A tryptophan on a helix of the target, a toxin from Cytophagales (possibly a single domain of it), lay at the center of the site covered by the starting nanobody. Every structure and effect on binding described here came from computation, and none was measured.

Target sequence: MTKYEMTKRAARDIEDIWDYTVSEWSLNQAEKYTDGLFWCFDSIADGGIEGKPVDHVRPGYKKASYGKHLIFFRVAVSGVIEIIRVLHSSMDIKSRLRDEH

Starting nanobody: EVQLLESGGGEVQPGGSLRLSCAASGFTLSDYIVSWYRQAPGKQREWVSTIDMLGITYYAESVKGRFTISRDNAKNTLYLQMSSLRAEDTAVYYCAKQEELRRGTNSLDYSWGQGTLVTVKP

Backbone model:
Amino acid sequence: MTKYEMTKRAARDIEDIWDYTVSEWSLNQAEKYTDGLFWCFDSIADGGIEGKPVDHVRPGYKKASYGKHLIFFRVAVSGVIEIIRVLHSSMDIKSRLRDEH
Amino acid sequence: EVQLLESGGGEVQPGGSLRLSCAASGFTLSDYIVSWYRQAPGKQREWVSTIDMLGITYYAESVKGRFTISRDNAKNTLYLQMSSLRAEDTAVYYCAKQEELRRGTNSLDYSWGQGTLVTVKP
């Protein structure tokens, strides 16, 4: 049963993380890091990782951490988790979340 | 054959500490995402903590700051250091090995140990 979806921008974020990690470290490191990211998505959807509200940036959004990245998500009206963005913790989060729209 | 054998459970007073161990055989622990879960009587199995292949760790909010997950790759053993134990921590604790991730299916699938009982006395 599918319990989360991701935006096209989040999918692109993950591809960029993959490409960066392969370039800077290795294929093996990229595989491990992204497996951890996908574990986090599943855990958020199963209710294990609760996330923290970030209403001051975007009403209804929550964030969770994995490694050097923040996972931004919301709970859709259907109850499905929507992964909005996966951004490096050093980025201008407010600006990047506005660009999503 | 994949095996996970938990040990270190027992009885402890509130505020006490225990260290749980999970000896893994048949696979290399550091090649998989591995977790601790627990199940109290009459409740569903509850996620406690996870360590991934890069050593990044996660904790359920109910145990954050009190429990520490770690592994010793030379001994192929996963640990859960528990401190400041409370009555609500009473449960059978299981270690779990994530099976191969099935990207696109949004599903957590595990191989499980037999469990070790932790009882926090009133």

That residue, target Trp39, was surrounded by side chains from all three of the binder's CDR loops and its framework. Numbering runs sequentially along each chain and follows no antibody scheme. Each mutant was built on and compared with the reference, the best design up to that point.

## D52M and Y58R

In the binder's CDR2, Asp52 hydrogen-bonded to target Tyr66, and Tyr58 lay against target Trp39, Cys40 and Tyr66. Adding D52M and Y58R was predicted to make binding far weaker. No reliable pose emerged. Losing either the hydrogen bond or the aromatic packing could have been responsible.

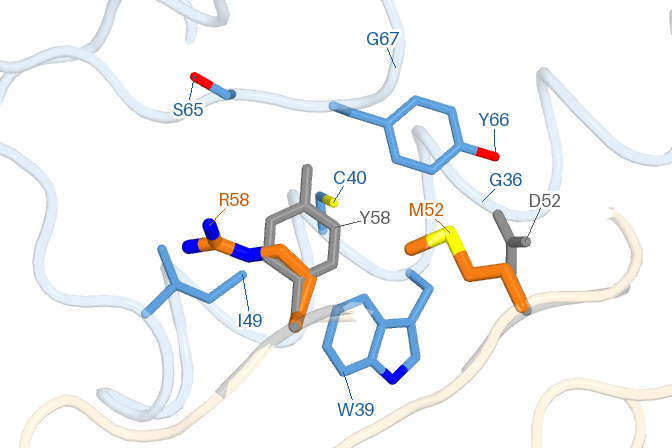
Y58R and D52M, laid onto the earlier pose near target Trp39, Cys40 and Tyr66, with old side chains gray, new ones orange and target residues blue. Throughout, dashed lines are the polar contacts of just the one model drawn; the text goes by what most predictions agree on, which may be fewer bonds.

## Y58W

Y58W alone enlarged the binder ring facing target Trp39, Cys40 and Tyr66. In silico, it raised affinity, and this mutant became the reference. The tryptophan kept those contacts, reached target Ile49 and hydrogen-bonded to the backbone of target Ser65. The indole probably helped by combining a broader nonpolar face with a suitably placed NH donor.

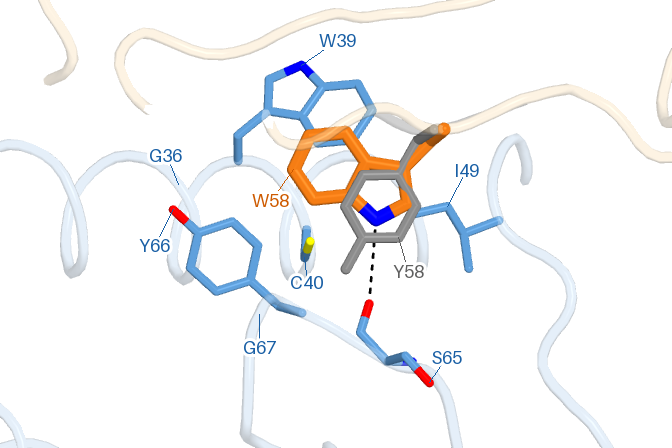
Y58W beside target Trp39, Cys40, Ile49, Ser65 and Tyr66.

## M53W and L108M

Binder Met53 in CDR2 rested on target Lys32 and Asp35, and Leu108 in CDR3 on target Asp42 and Asp46. M53W and L108M, placed in the reference, shifted predicted binding very unfavorably. The binder could not be positioned with confidence. A rigid indole may have fitted poorly against the helix, although neither replacement was tested alone.

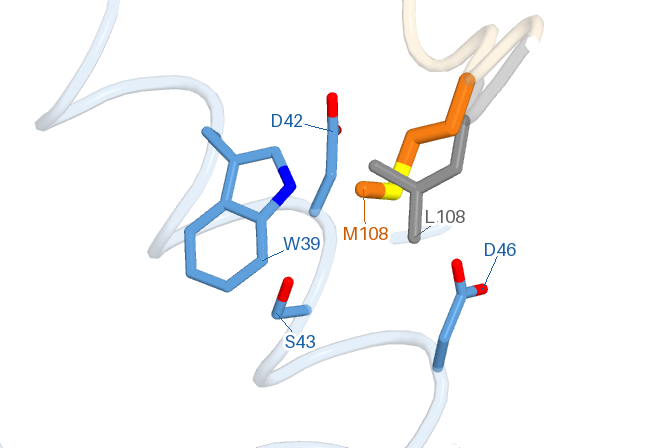
L108M near target Trp39, Asp42, Ser43 and Asp46.

## L54Q and Y110R

L54Q replaced a CDR2 leucine touching target Lys32 and Tyr33, and Y110R removed the CDR3 tyrosine that hydrogen-bonded to target Trp39. Modeling suggested much looser binding than the reference and gave no dependable complex. Trading nonpolar and aromatic surface for flexible polar groups plausibly weakened either patch.

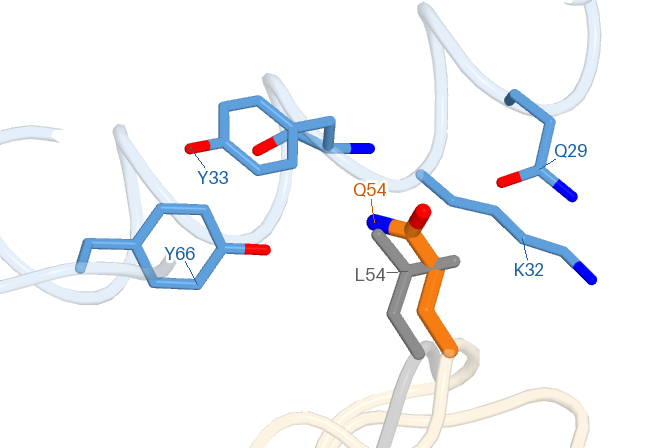
L54Q beside target Gln29, Lys32 and Tyr33.

## R103W and L108V

In CDR3, Arg103 made a salt bridge to target Asp35, a hydrogen bond to target Thr34 and contact with target Phe38, while binder Leu108 met target Asp42 and Asp46. With R103W and L108V in place, the modeled binder fell far short of the reference. Binder Trp103 lay against target Trp18, Thr34 and Phe38 but could form no salt bridge, and the shorter valine only grazed target Asp42. The new packing apparently did not repay the lost charge and reach.

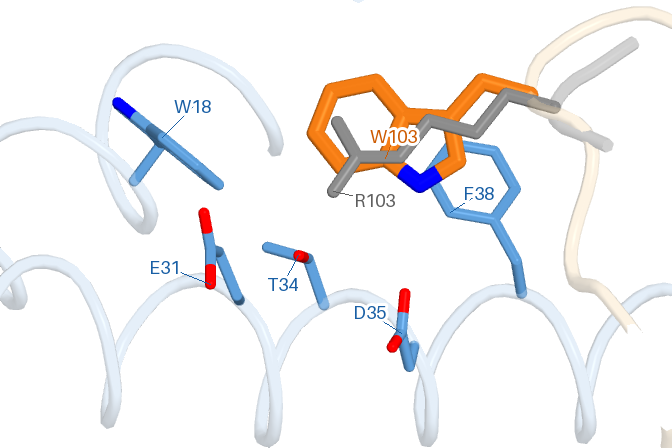
R103W among target Trp18, Thr34, Asp35 and Phe38.

## W58S and R103F

W58S removed the binder indole spanning target Trp39, Cys40, Ile49 and Tyr66, and R103F removed the charge paired with target Asp35. Together they were expected to make binding much weaker. The pose was uncertain, but serine was probably too short to fill the space, and phenylalanine offered the aspartate no partner.

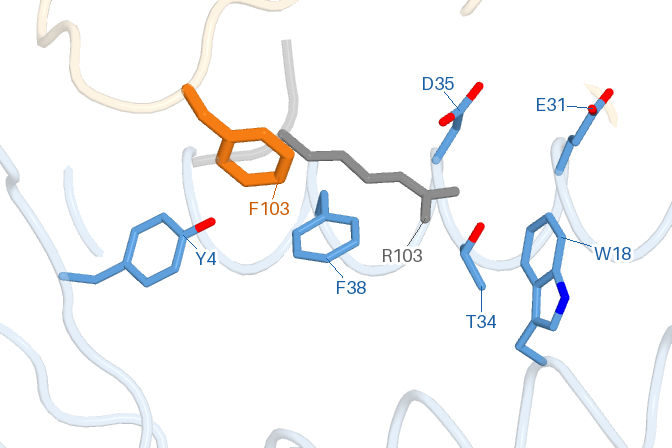
R103F, laid onto the earlier pose near target Thr34, Asp35 and Phe38.

## T50V and N106L

Thr50 in CDR2 sat against target Trp39, and Asn106 in CDR3 against target Lys3 and Tyr4. T50V and N106L sharply lowered computed affinity, leaving no trustworthy pose. Both kept roughly the original size while removing polar groups, which hinted that polarity mattered at one position or both.

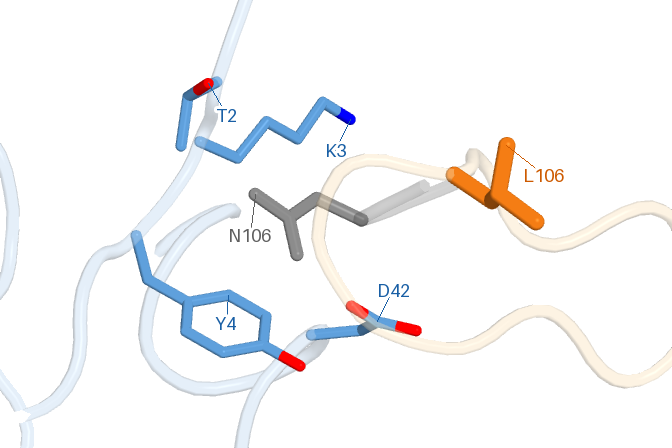
N106L near target Lys3, Tyr4 and Asp42.

## T50A

T50A trimmed the same binder threonine beside target Trp39. Placed in the reference, it shifted predicted binding unfavorably. Alanine still touched Trp39, and binder Asp52, Gln98 and Asn106 gained contacts with target Tyr66, Trp39 and Met1, respectively. However, binder Trp58 lost target Ile49 and its bond to the Ser65 backbone, and binder Arg103 lost its salt bridge. Threonine may therefore have helped seat the wider interface.

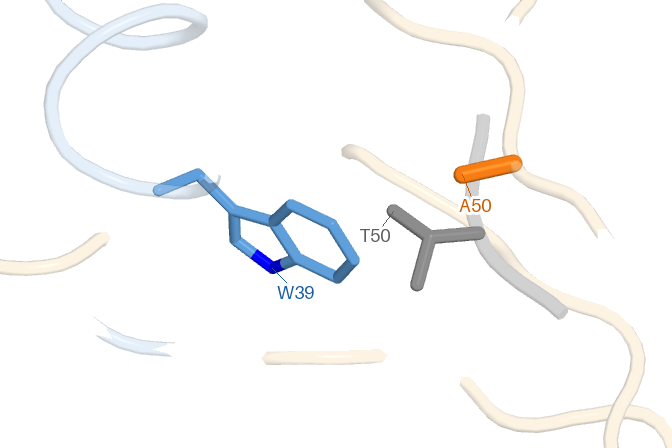
T50A against target Trp39.

## W58E and L101W

Binder Trp58 covered the patch around target Cys40 and bonded to the target's Ser65 backbone, while Leu101 in CDR3 touched target Asp35. The calculations suggested that W58E and L101W greatly loosened binding. No convincing arrangement was found. Burying a carboxylate in a largely nonpolar patch was a plausible cost, as was the added bulk in CDR3.

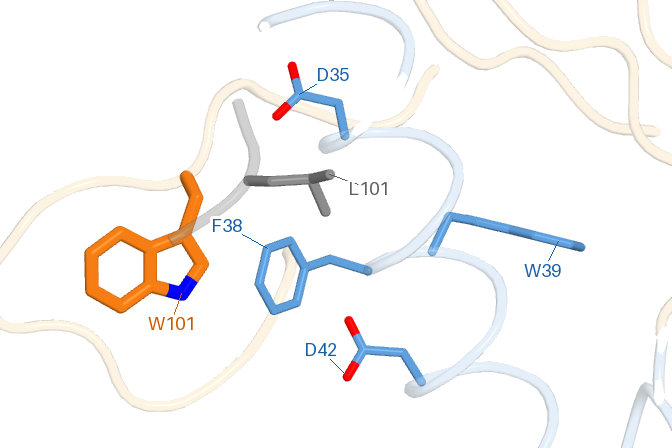
L101W, laid onto the earlier pose near target Asp35, Phe38 and Trp39.

## L54F and Y110L

Binder Leu54 contacted target Lys32 and Tyr33, and binder Tyr110 hydrogen-bonded to target Trp39. With L54F and Y110L, the mutant was predicted to underperform the reference by a wide margin. Phenylalanine kept the old contacts and added target Gln29, but the leucine at 110 made no lasting contact. Binder Trp58 also lost target Ile49, and binder Arg103 its bond to target Thr34. Together with the Y110R mutant, this pointed to loss of the tyrosine as a likely cause.

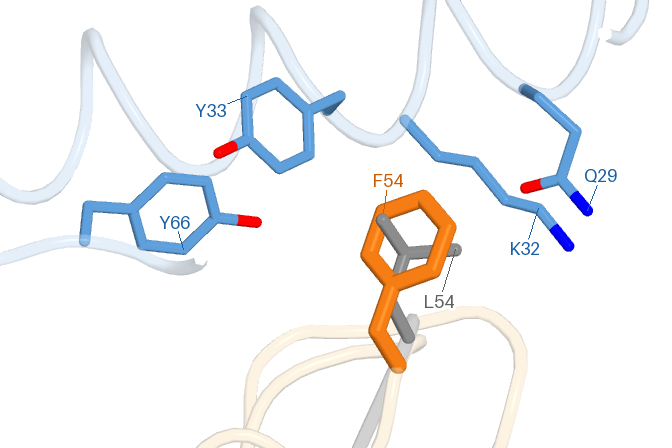
L54F beside target Gln29, Lys32 and Tyr33.

## I33N and R103H

Ile33 in CDR1 flanked target Trp39, and binder Arg103 engaged target Thr34, Asp35 and Phe38. Adding I33N and R103H was predicted to weaken binding severely. The new contacts could not be read reliably. Asparagine presumably made a poorer neighbor for the indole, and histidine, shorter and mostly neutral, a poor substitute for arginine.

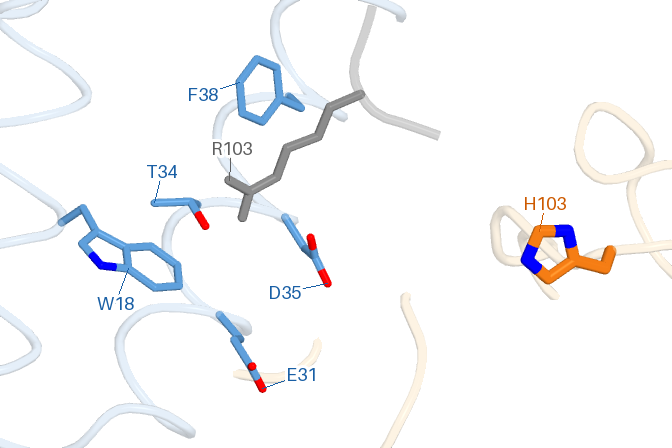
R103H, laid onto the earlier pose near target Thr34, Asp35 and Phe38.

## T50I and S107R

T50I enlarged the binder residue against target Trp39, and S107R replaced a CDR3 serine that only brushed target Asp42. In silico, affinity dropped steeply, and the binder's placement became unclear. Crowding at either position may have outweighed any attraction between the arginine and the aspartate.

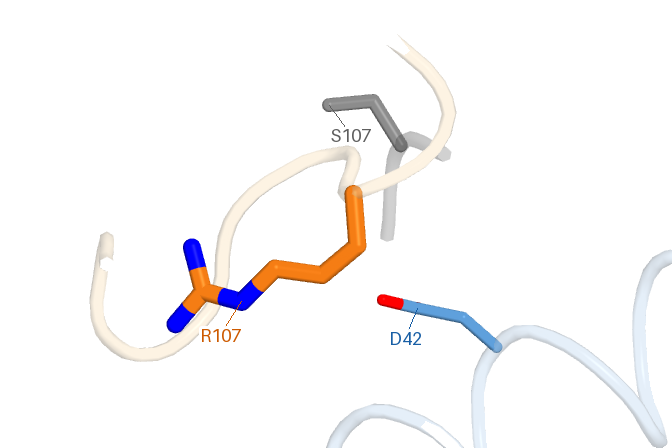
S107R, laid onto the earlier pose near target Asp42.

## Q98L and N106G

In CDR3, Gln98 lightly touched target Trp39, and Asn106 lay on target Lys3 and Tyr4. Q98L and N106G shifted predicted binding favorably, and both entered the reference. Binder Leu98 still only skimmed the tryptophan, whereas the backbone of binder Gly106 hydrogen-bonded to target Asp42. Binder Arg103 lost its bond to target Thr34. Glycine's flexibility may have let the loop turn an NH toward the carboxylate, though its contribution was not separated from the leucine's.

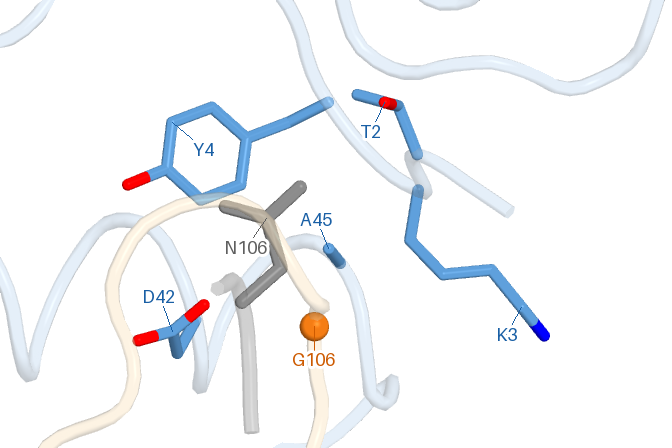
N106G near target Lys3, Tyr4 and Asp42.

## M53W and T105Q

Binder Met53 leaned on target Lys32 and Asp35, while Thr105 in CDR3 grazed target Met1, Lys3, Tyr4 and Asp42. The modeled complex suggested that M53W and T105Q loosened binding greatly. Yet the tryptophan kept methionine's contacts and bonded to the target's Lys32 backbone, the glutamine stayed peripheral, and binder Glu61 reached target Lys52. These contacts did not explain the loss, although both mutants carrying M53W fared badly.

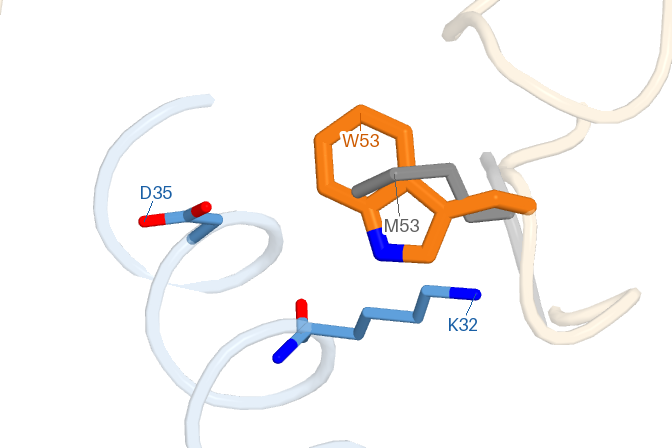
M53W against target Lys32 and Asp35.

## T50I and L108Q

Binder Thr50 adjoined target Trp39, and binder Leu108 now lay across target Trp39, Asp42 and Ser43. With T50I and L108Q in place, predicted binding fell well below the reference, a large loss with no credible pose. Either replacement could have disturbed the packing around the tryptophan, one through bulk and the other through polarity.

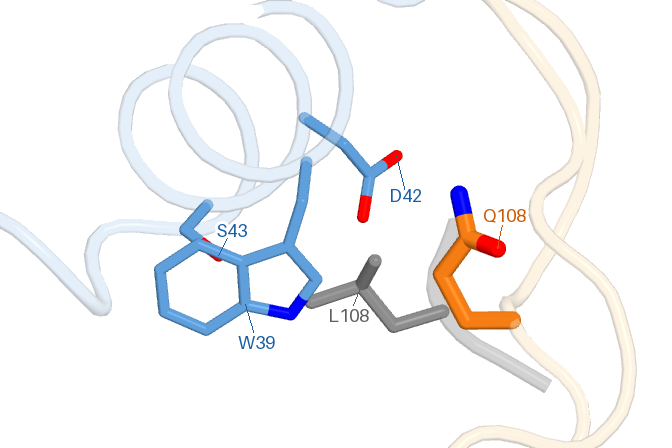
L108Q beside target Trp39, Asp42 and Ser43.

## M53G and W58Q

M53G removed the binder side chain on target Lys32 and Asp35, and W58Q replaced the indole engaging target Trp39, Cys40, Tyr66 and the Ser65 backbone. Adding both was predicted to make binding tighter, and this mutant became the reference.

The glutamine kept the backbone hydrogen bond and touched target Trp39, Cys40 and Ile49, while the glycine scarcely met target Lys32. Binder Asp31 gained a salt bridge to that lysine, and binder Asp52 settled against target Tyr66. A neutral amide could apparently stand in for the indole NH, and smaller side chains may have allowed a closer fit, but neither replacement could be credited alone.

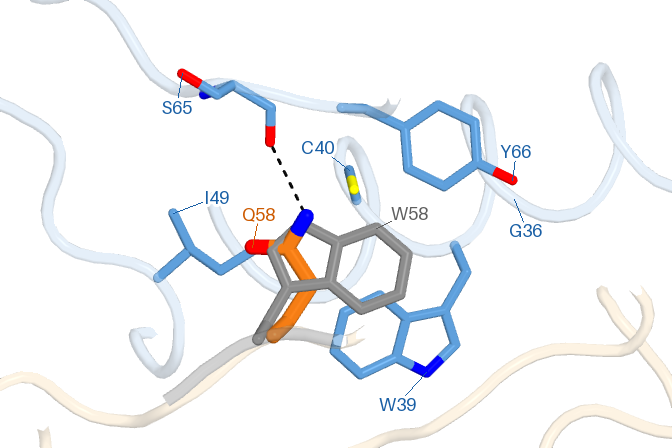
W58Q among target Trp39, Cys40, Ile49 and Ser65.

## R102E

R102E reversed the charge of a CDR3 arginine in marginal contact with target Asp42. In silico, affinity was essentially unaltered, and the reference was kept. The glutamate was just as marginal, probably too loosely engaged for its charge to matter.

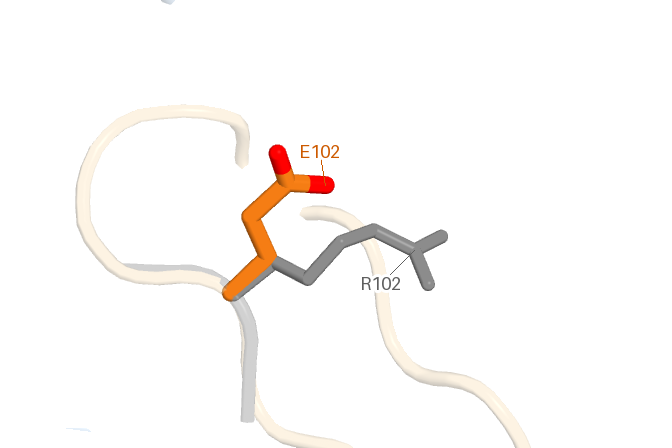
R102E, with no target residue close enough to be drawn.

## Y32S and T105E

Tyr32 in CDR1 had no consistent target contact, and binder Thr105 only brushed target Lys3, Tyr4 and Asp42. Y32S and T105E left predicted binding about where it was and were not retained. The serine stayed disengaged, and the glutamate merely skimmed the target's N-terminal residues and Asp42, suggesting that both positions were peripheral.

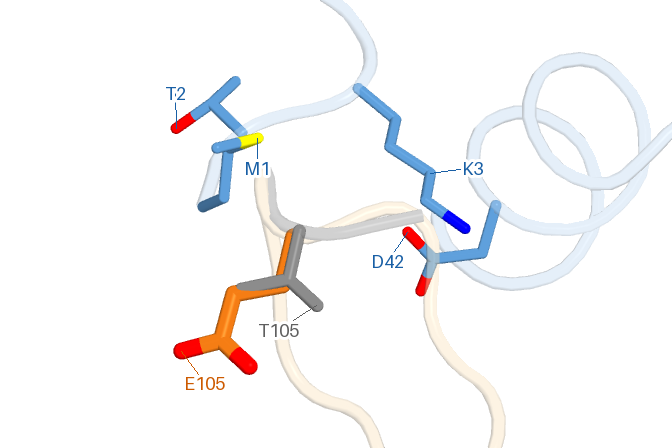
T105E near target Met1, Thr2, Lys3 and Asp42.

## L101D

L101D replaced a CDR3 leucine that by now touched target Asp35, Phe38 and Trp39. The modeled complex suggested no real change in binding, so the reference stood. The aspartate gave up that packing and sat near the like charge of target Asp42. The contacts did not explain why this was tolerated.

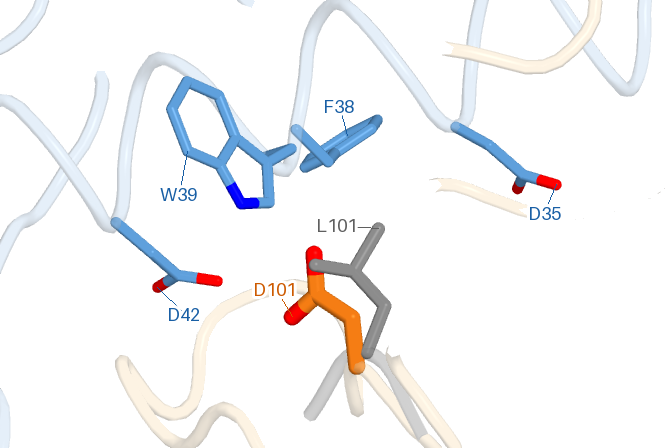
L101D near target Asp35, Phe38, Trp39 and Asp42.

## What the predictions favored

The best design carried M53G, Y58Q (by way of tryptophan), Q98L and N106G. It was predicted to bind far better than the start, with a confidently modeled interface.

Final nanobody: EVQLLESGGGEVQPGGSLRLSCAASGFTLSDYIVSWYRQAPGKQREWVSTIDGLGITQYAESVKGRFTISRDNAKNTLYLQMSSLRAEDTAVYYCAKLEELRRGTGSLDYSWGQGTLVTVKP

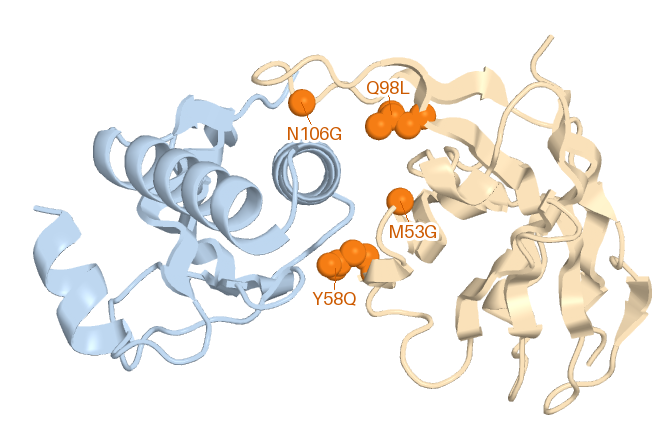
The whole final complex, with the target pale blue, the binder pale orange and side chains that differ from the start as orange spheres.

The predictions favored enclosing target Trp39 with binder Ile33, Trp47, Thr50 and Leu108, plus a hydrogen bond from binder Tyr110. Threonine was preferred at position 50, where alanine alone did worse and mutants with valine or isoleucine did far worse. Binder position 58 suited a neutral side chain, tryptophan or glutamine, able both to pack near target Cys40 and to bond to the target's Ser65 backbone. Mutants with serine or a charge there fared poorly.

Around this core, the favored design paired binder Arg103 with target Asp35, binder Asp31 with target Lys32, and binder Glu61 with target Lys52. Binder Asp52 hydrogen-bonded to target Tyr66, and nonpolar binder Leu54 and Ile56 covered target Tyr33. Glycines at binder positions 53 and 106 each accompanied a predicted gain, while positions 32, 101, 102 and 105 tolerated the replacements tried in that design.

The predictions argued against tryptophan at binder position 53 and against giving up binder Arg103, Leu108 or Tyr110. Those cautions rested on repeated losses in double mutants, so each residue's own share remained uncertain.